The target was endoribonuclease YbeY from Candidatus Buchananbacteria.

Target sequence: MGKKIPKFFWQFWLNKTVRILKIKKKFEVSVAVVNDESIKKLNRIFRGKNKVTDVLSFAESEGQIKFFGDKNFLGEIIICYPQAVRQAKAFRHDVAQEIANLLIHGFLHLLGYDDQTEKQSKVMEELAEKIIKGKIK

Starting nanobody, numbered sequentially along the chain: QVQLQESGGGLVQAGGSLRLSCVASGRISRRTLMVWFRQAPGKERKFVAAISAGGTNYAESVKGRFTISRDNAKNTVHLQMNSLKPEDTAVYYCHSYKSPHSLEYWGKGTQVTVSS

All structures were computed, and every statement about binding is a prediction from a modeled interface, not a measurement.

## Variant 1: S102Y

With S102Y in the nanobody's CDR3, predicted binding was weaker. The serine had hydrogen-bonded to target Q87, whereas the tyrosine variant could not be placed reliably. A ring may have been too bulky for this polar site.

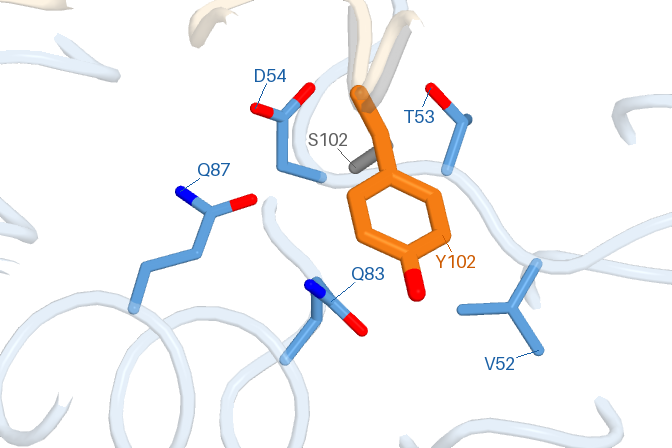
S102Y near target T53, D54 and Q87, with the old side chain gray, the new one orange and target residues blue. Each close-up shows one of several predicted models, with close polar atoms joined by dashes; the text follows the consensus of the predictions, so the two can differ.

## Variant 2: P100K

Predicted affinity fell sharply with P100K. This CDR3 proline had rested against target L102 and H105, and its replacement left the binding mode uncertain. A long, charged side chain probably fitted poorly there.

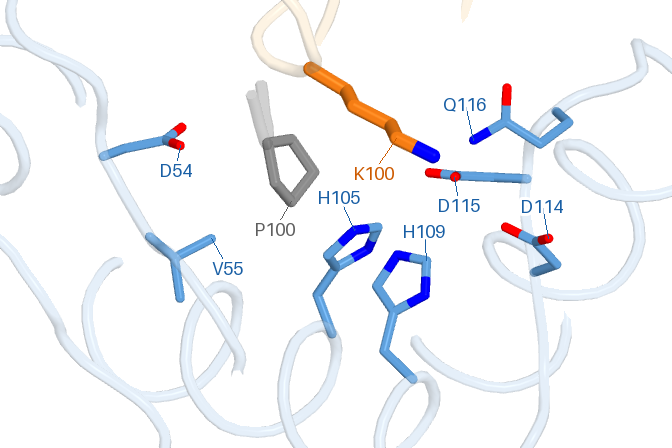
P100K overlaid on the template's pose, near target D54, H105 and D115.

## Variant 3: Y97N

Y97N, also in CDR3, made predicted binding much weaker. The tyrosine had hydrogen-bonded to target Q83 and Q87 while lying against Q87 and F91. No convincing complex emerged with asparagine, which is polar but presumably lacked the reach and flat surface required.

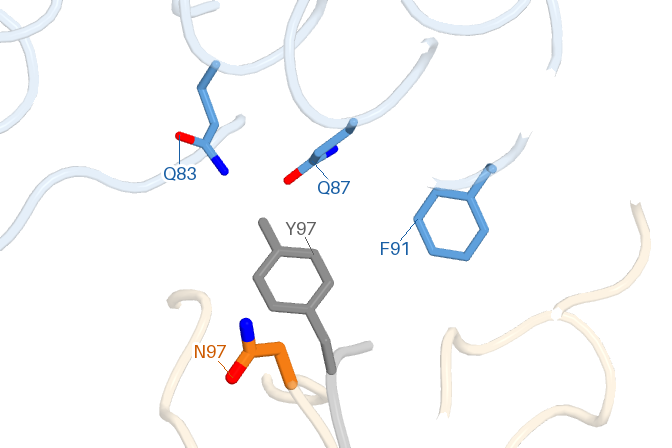
Y97N overlaid on the template's pose, near target Q83, Q87 and F91.

## Variant 4: R31K

In CDR1, R31K lowered predicted affinity. The arginine had formed a salt bridge with target E98 and leaned on target N101. Lysine kept the charge, yet its pose was doubtful, suggesting that arginine's length or broad guanidinium group mattered.

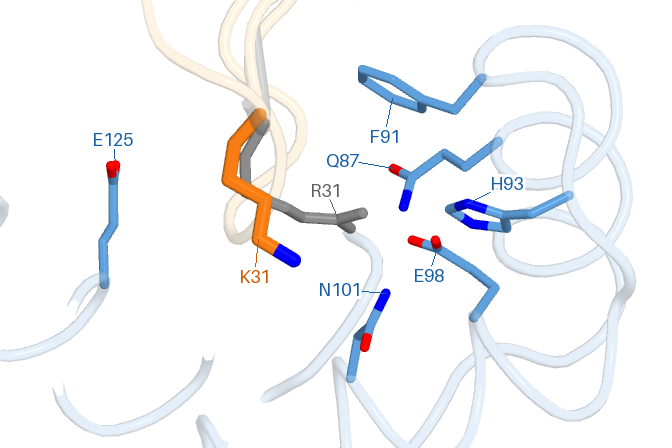
R31K near target E98 and N101.

## Variant 5: A53S, T56P, Y97L and K98T

When A53S and T56P in CDR2 accompanied Y97L and K98T in CDR3, predicted binding was far weaker. The nanobody's A53 had made no lasting contact, and T56 had only grazed target R92. The CDR3 changes removed the groups that bonded to target Q83, Q87 and E125, making them likelier causes, but none was isolated and the complex was poorly defined.

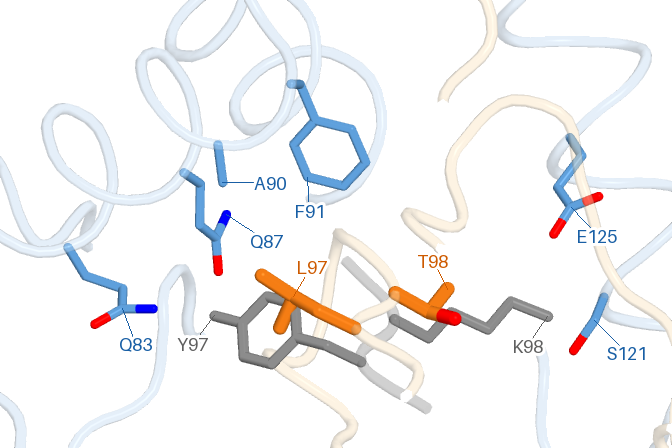
Y97L and K98T near target Q83, Q87, F91 and E125.

## Variant 6: L33V

L33V in CDR1 left predicted affinity essentially unchanged. Leucine had packed against target F91, and valine touched both F91 and A90. The nanobody's R31 gained contact with F91 as Y97 lost it. Either aliphatic residue seemed adequate for this nonpolar patch, and the template kept leucine.

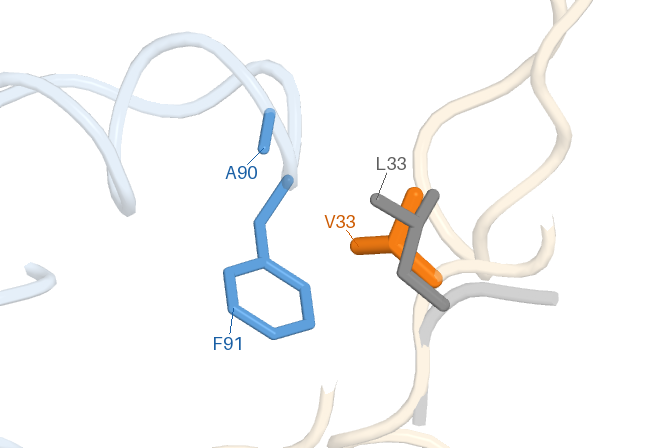
L33V near target A90 and F91.

## Variant 7: R31M

Predicted binding was weaker with R31M. Methionine could not reproduce the salt bridge to target E98, and no dependable pose was found. Taken with the lysine result, this suggested that neither a long chain nor a positive charge could stand in for arginine.

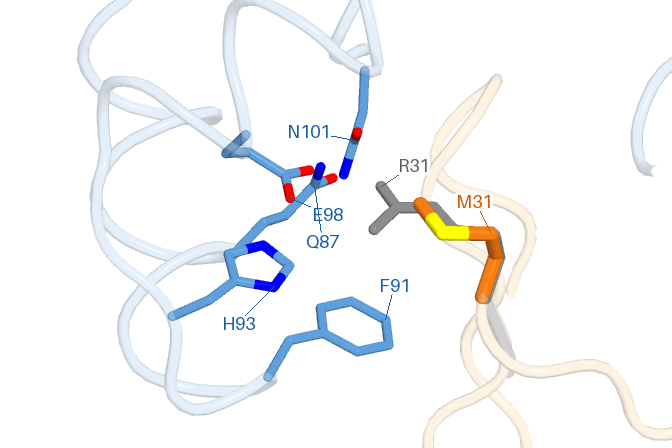
R31M near target F91, E98 and N101.

## Variant 8: S29N

After S29N in CDR1, predicted binding was about the same. Asparagine preserved the hydrogen bond to target E125 and added packing against it, but the nanobody's K98 lost its salt bridge to that glutamate. Gain and loss may have canceled, and the change was not retained.

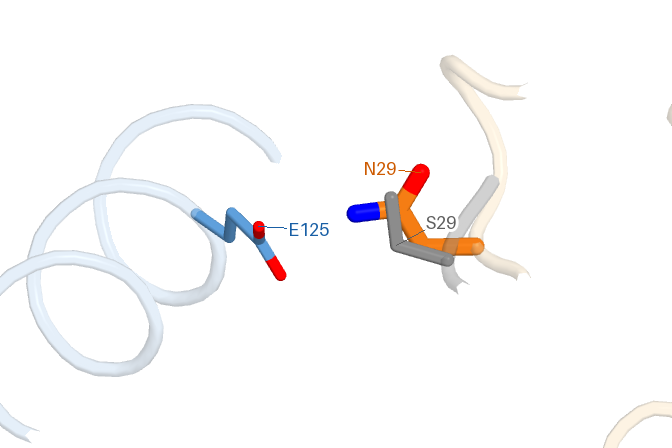
S29N near target E125.

## Variant 9: P100G

Predicted affinity rose with P100G, and this variant became the template. Proline's packing against target L102 and H105 gave way to a backbone hydrogen bond with target D54. Glycine has the amide hydrogen that proline lacks and, unlike lysine, needs no room for a side chain, which may have helped the loop settle.

Elsewhere, the nanobody's H101 gained a hydrogen bond to target H109, while S99 lost one to D54. R31 left target E98 and N101 to pair with D115.

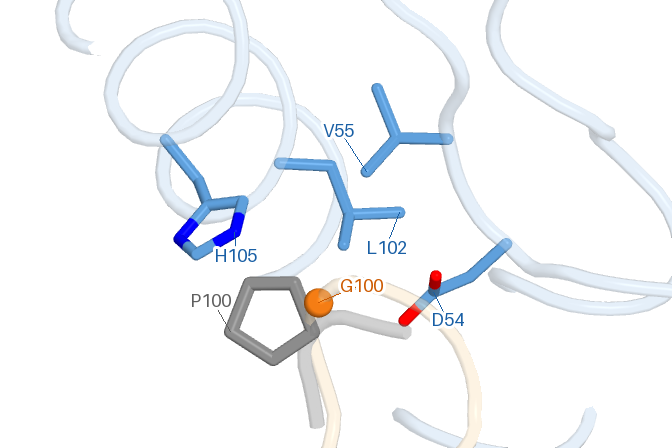
P100G near target D54, L102 and H105.

## Variant 10: G54F and S99N

Combining G54F in CDR2 with S99N in CDR3 made predicted binding much weaker. The glycine had lain at the edge of target F91 and R92, and the serine had packed against F91. Either larger residue could have crowded this surface, but the model was too uncertain to show which.

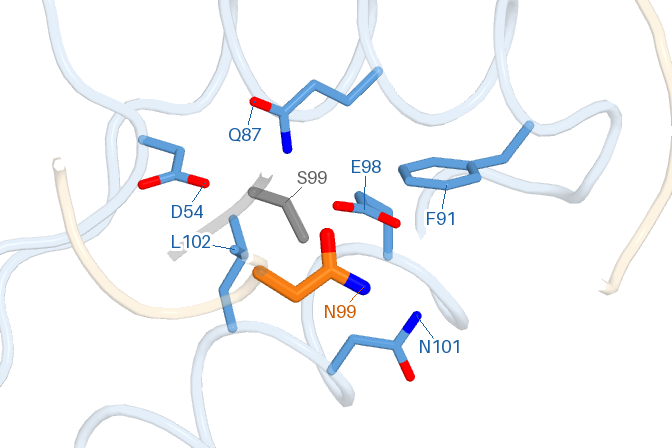
S99N near target D54, Q87 and F91.

## Variant 11: S99G

Predicted affinity fell with S99G. Serine had sat against target F91, whereas glycine only brushed D54, Q87 and F91. The return of the nanobody's R31 from target D115 to E98 did not compensate. Position 99 appeared to need at least a small side chain to meet the aromatic ring.

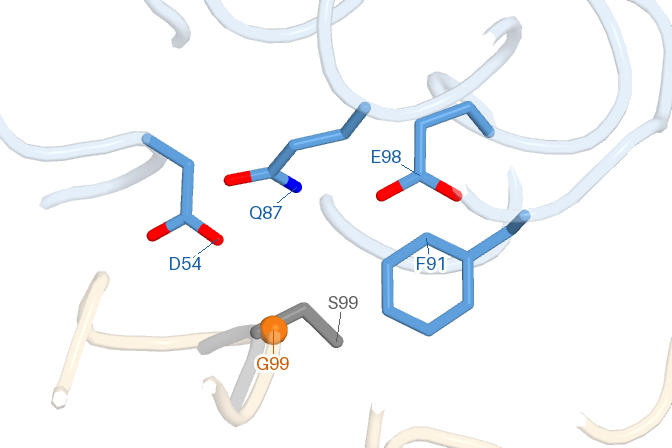
S99G near target D54, Q87 and F91.

## Variant 12: S52T and Y97L

S52T in CDR2, together with Y97L, brought a steep fall in predicted affinity. Both original residues had touched target F91, and the variant yielded no trustworthy pose. Leucine could not supply tyrosine's hydrogen bonds to target Q83 and Q87. That loss was consistent with the earlier replacements of Y97, although S52T may have contributed.

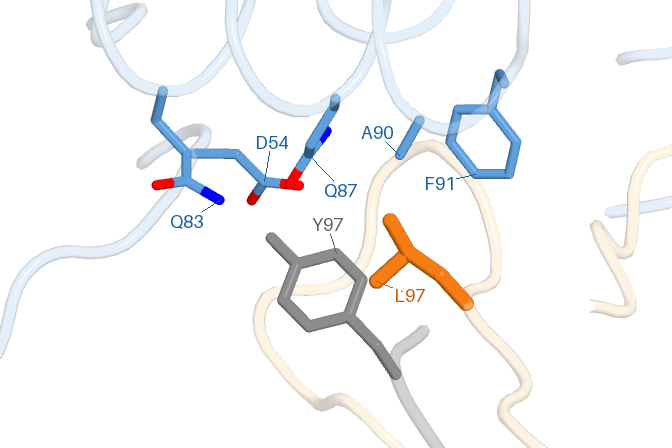
Y97L near target Q83, Q87 and F91.

## Variant 13: G54N and H101Y

Predicted binding was stronger with G54N and H101Y, and both entered the template. Where glycine had scarcely reached the target, asparagine hydrogen-bonded to the backbone of F91 and packed against R92. The nanobody's S52 also gained a bond to that backbone.

In CDR3, tyrosine kept histidine's backbone bonds to target T53 and D54 and its packing against H109, though not the hydrogen bond to H109. Its larger ring also met target R47, V55 and L56, and it hydrogen-bonded to the backbone of S57. Both changes extended the interface, so either could have accounted for the gain.

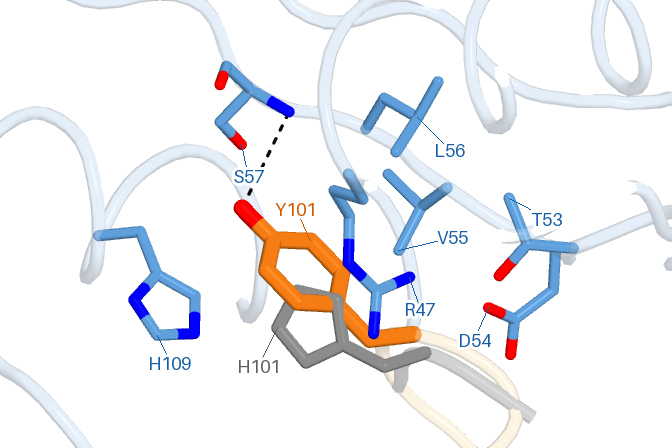
H101Y near target R47, V55, L56, S57 and H109.

## Variant 14: S29K, R30T, K98R and S99A

With S29K and R30T in CDR1 and K98R and S99A in CDR3, predicted affinity rose greatly. All were carried into the template.

S29 had made only marginal contact with target E125, whereas lysine lay against both S121 and E125. T30 gave up arginine's packing on target E129 and hydrogen-bonded to E125 through both backbone and side chain. K98 had merely skimmed target S121, but R98 formed a salt bridge with D115. A99 preserved the packing against target F91.

Meanwhile, the nanobody's R31 moved from target D115 back to E98, and R27 traded a backbone bond to target E118 for a salt bridge. Giving each of these acidic residues its own partner plausibly helped, but no single change could be credited.

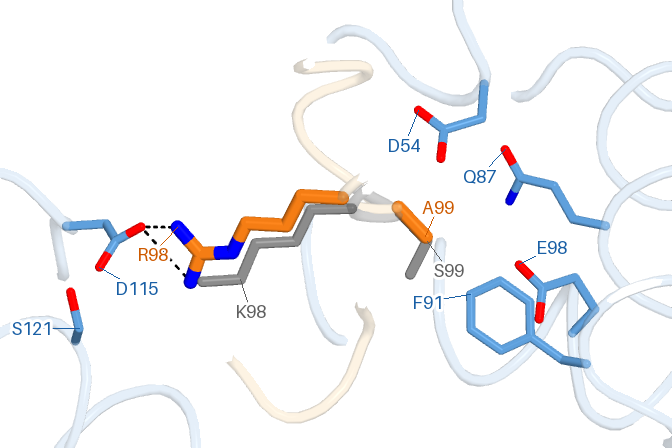
S99A and K98R near target F91, E98, D115 and S121.

## Variant 15: S102R

S102R made predicted binding weaker. By then the serine was hydrogen-bonded to target K51, T53 and D54. Arginine packed against T53 and D54 and bonded to the backbone of target V52, but lost serine's network. As with tyrosine, a large side chain seemed ill suited to a place where a small hydroxyl fitted.

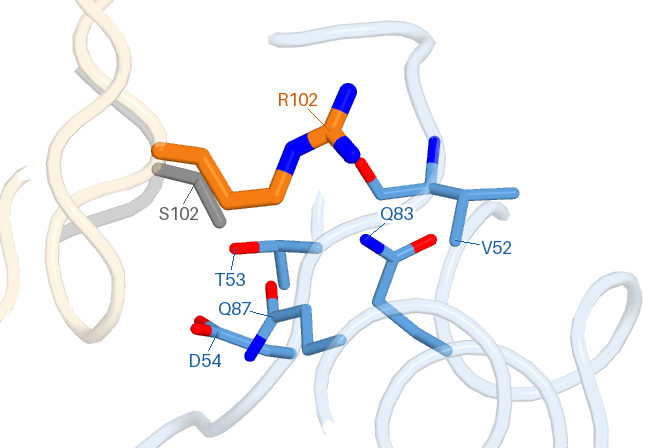
S102R near target V52, T53 and D54.

## Variant 16: L33W

Predicted affinity dropped steeply with L33W. Leucine had nestled against target A90 and F91, and the tryptophan variant found no well-supported placement. Since valine had been tolerated, the indole was probably too large.

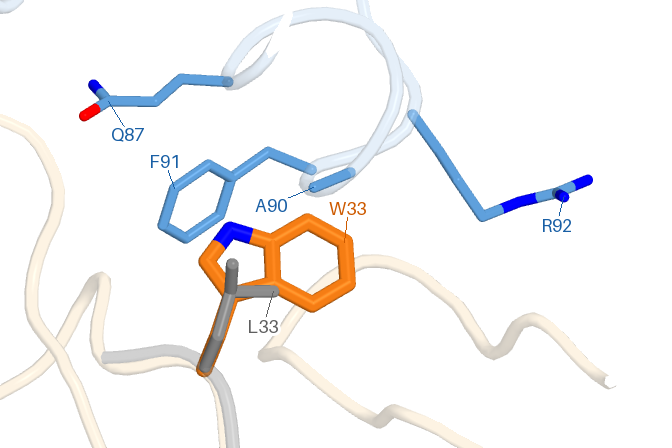
L33W overlaid on the template's pose, near target A90 and F91.

## Variant 17: N54S and E104D

Pairing N54S with E104D in CDR3 left predicted binding far weaker. The asparagine had hydrogen-bonded to target H93 and the backbone of F91, and the glutamate had formed a salt bridge with target K51. Each replacement kept similar chemistry on a shorter side chain and may have fallen short of its partner. The pose was unresolved, and the effects could not be separated.

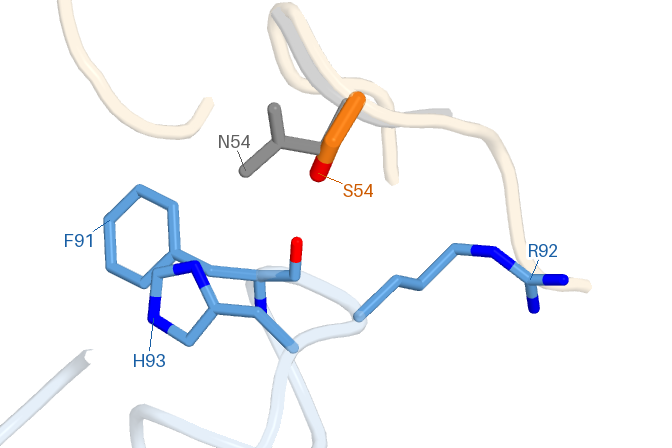
N54S overlaid on the template's pose, near target F91, R92 and H93.

## The resulting design

Variant 14 was the best overall, with a confidently modeled interface and far stronger predicted binding than the starting nanobody. It carried S29K, R30T, G54N, K98R, S99A, P100G and H101Y.

Final sequence: QVQLQESGGGLVQAGGSLRLSCVASGRIKTRTLMVWFRQAPGKERKFVAAISANGTNYAESVKGRFTISRDNAKNTVHLQMNSLKPEDTAVYYCHSYRAGYSLEYWGKGTQVTVSS

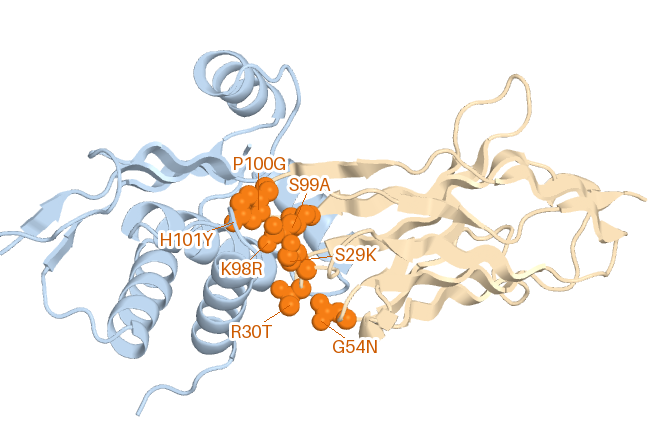
The whole final complex, with the target pale blue, the nanobody pale orange and side chains that differ from the start as orange spheres.

The predictions favored a CDR3 with tyrosine at 97 to bond with target Q83 and Q87, a small side chain at 99 against F91, and glycine at 100 to bring the backbone to D54 and H105. The best design continued with tyrosine at 101, which in the final model lay against target H105, H109 and D115, and serine at 102 to bond with target residues K51, T53 and D54.

They also favored complementary charges, with the nanobody's R27 at target E118 and E125, R31 at E98, R98 at D115 and E104 at K51. The nanobody's K29 and T30 added contacts with E125. Around target A90 to H93, a modest aliphatic residue at 33 and polar CDR2 residues, including N54, completed the interface.

The changes to avoid, according to the predictions, were bulky residues at nanobody positions 33, 100 and 102, glycine at 99, and replacement of Y97 or R31. Shortening N54 and E104 together was also disfavored.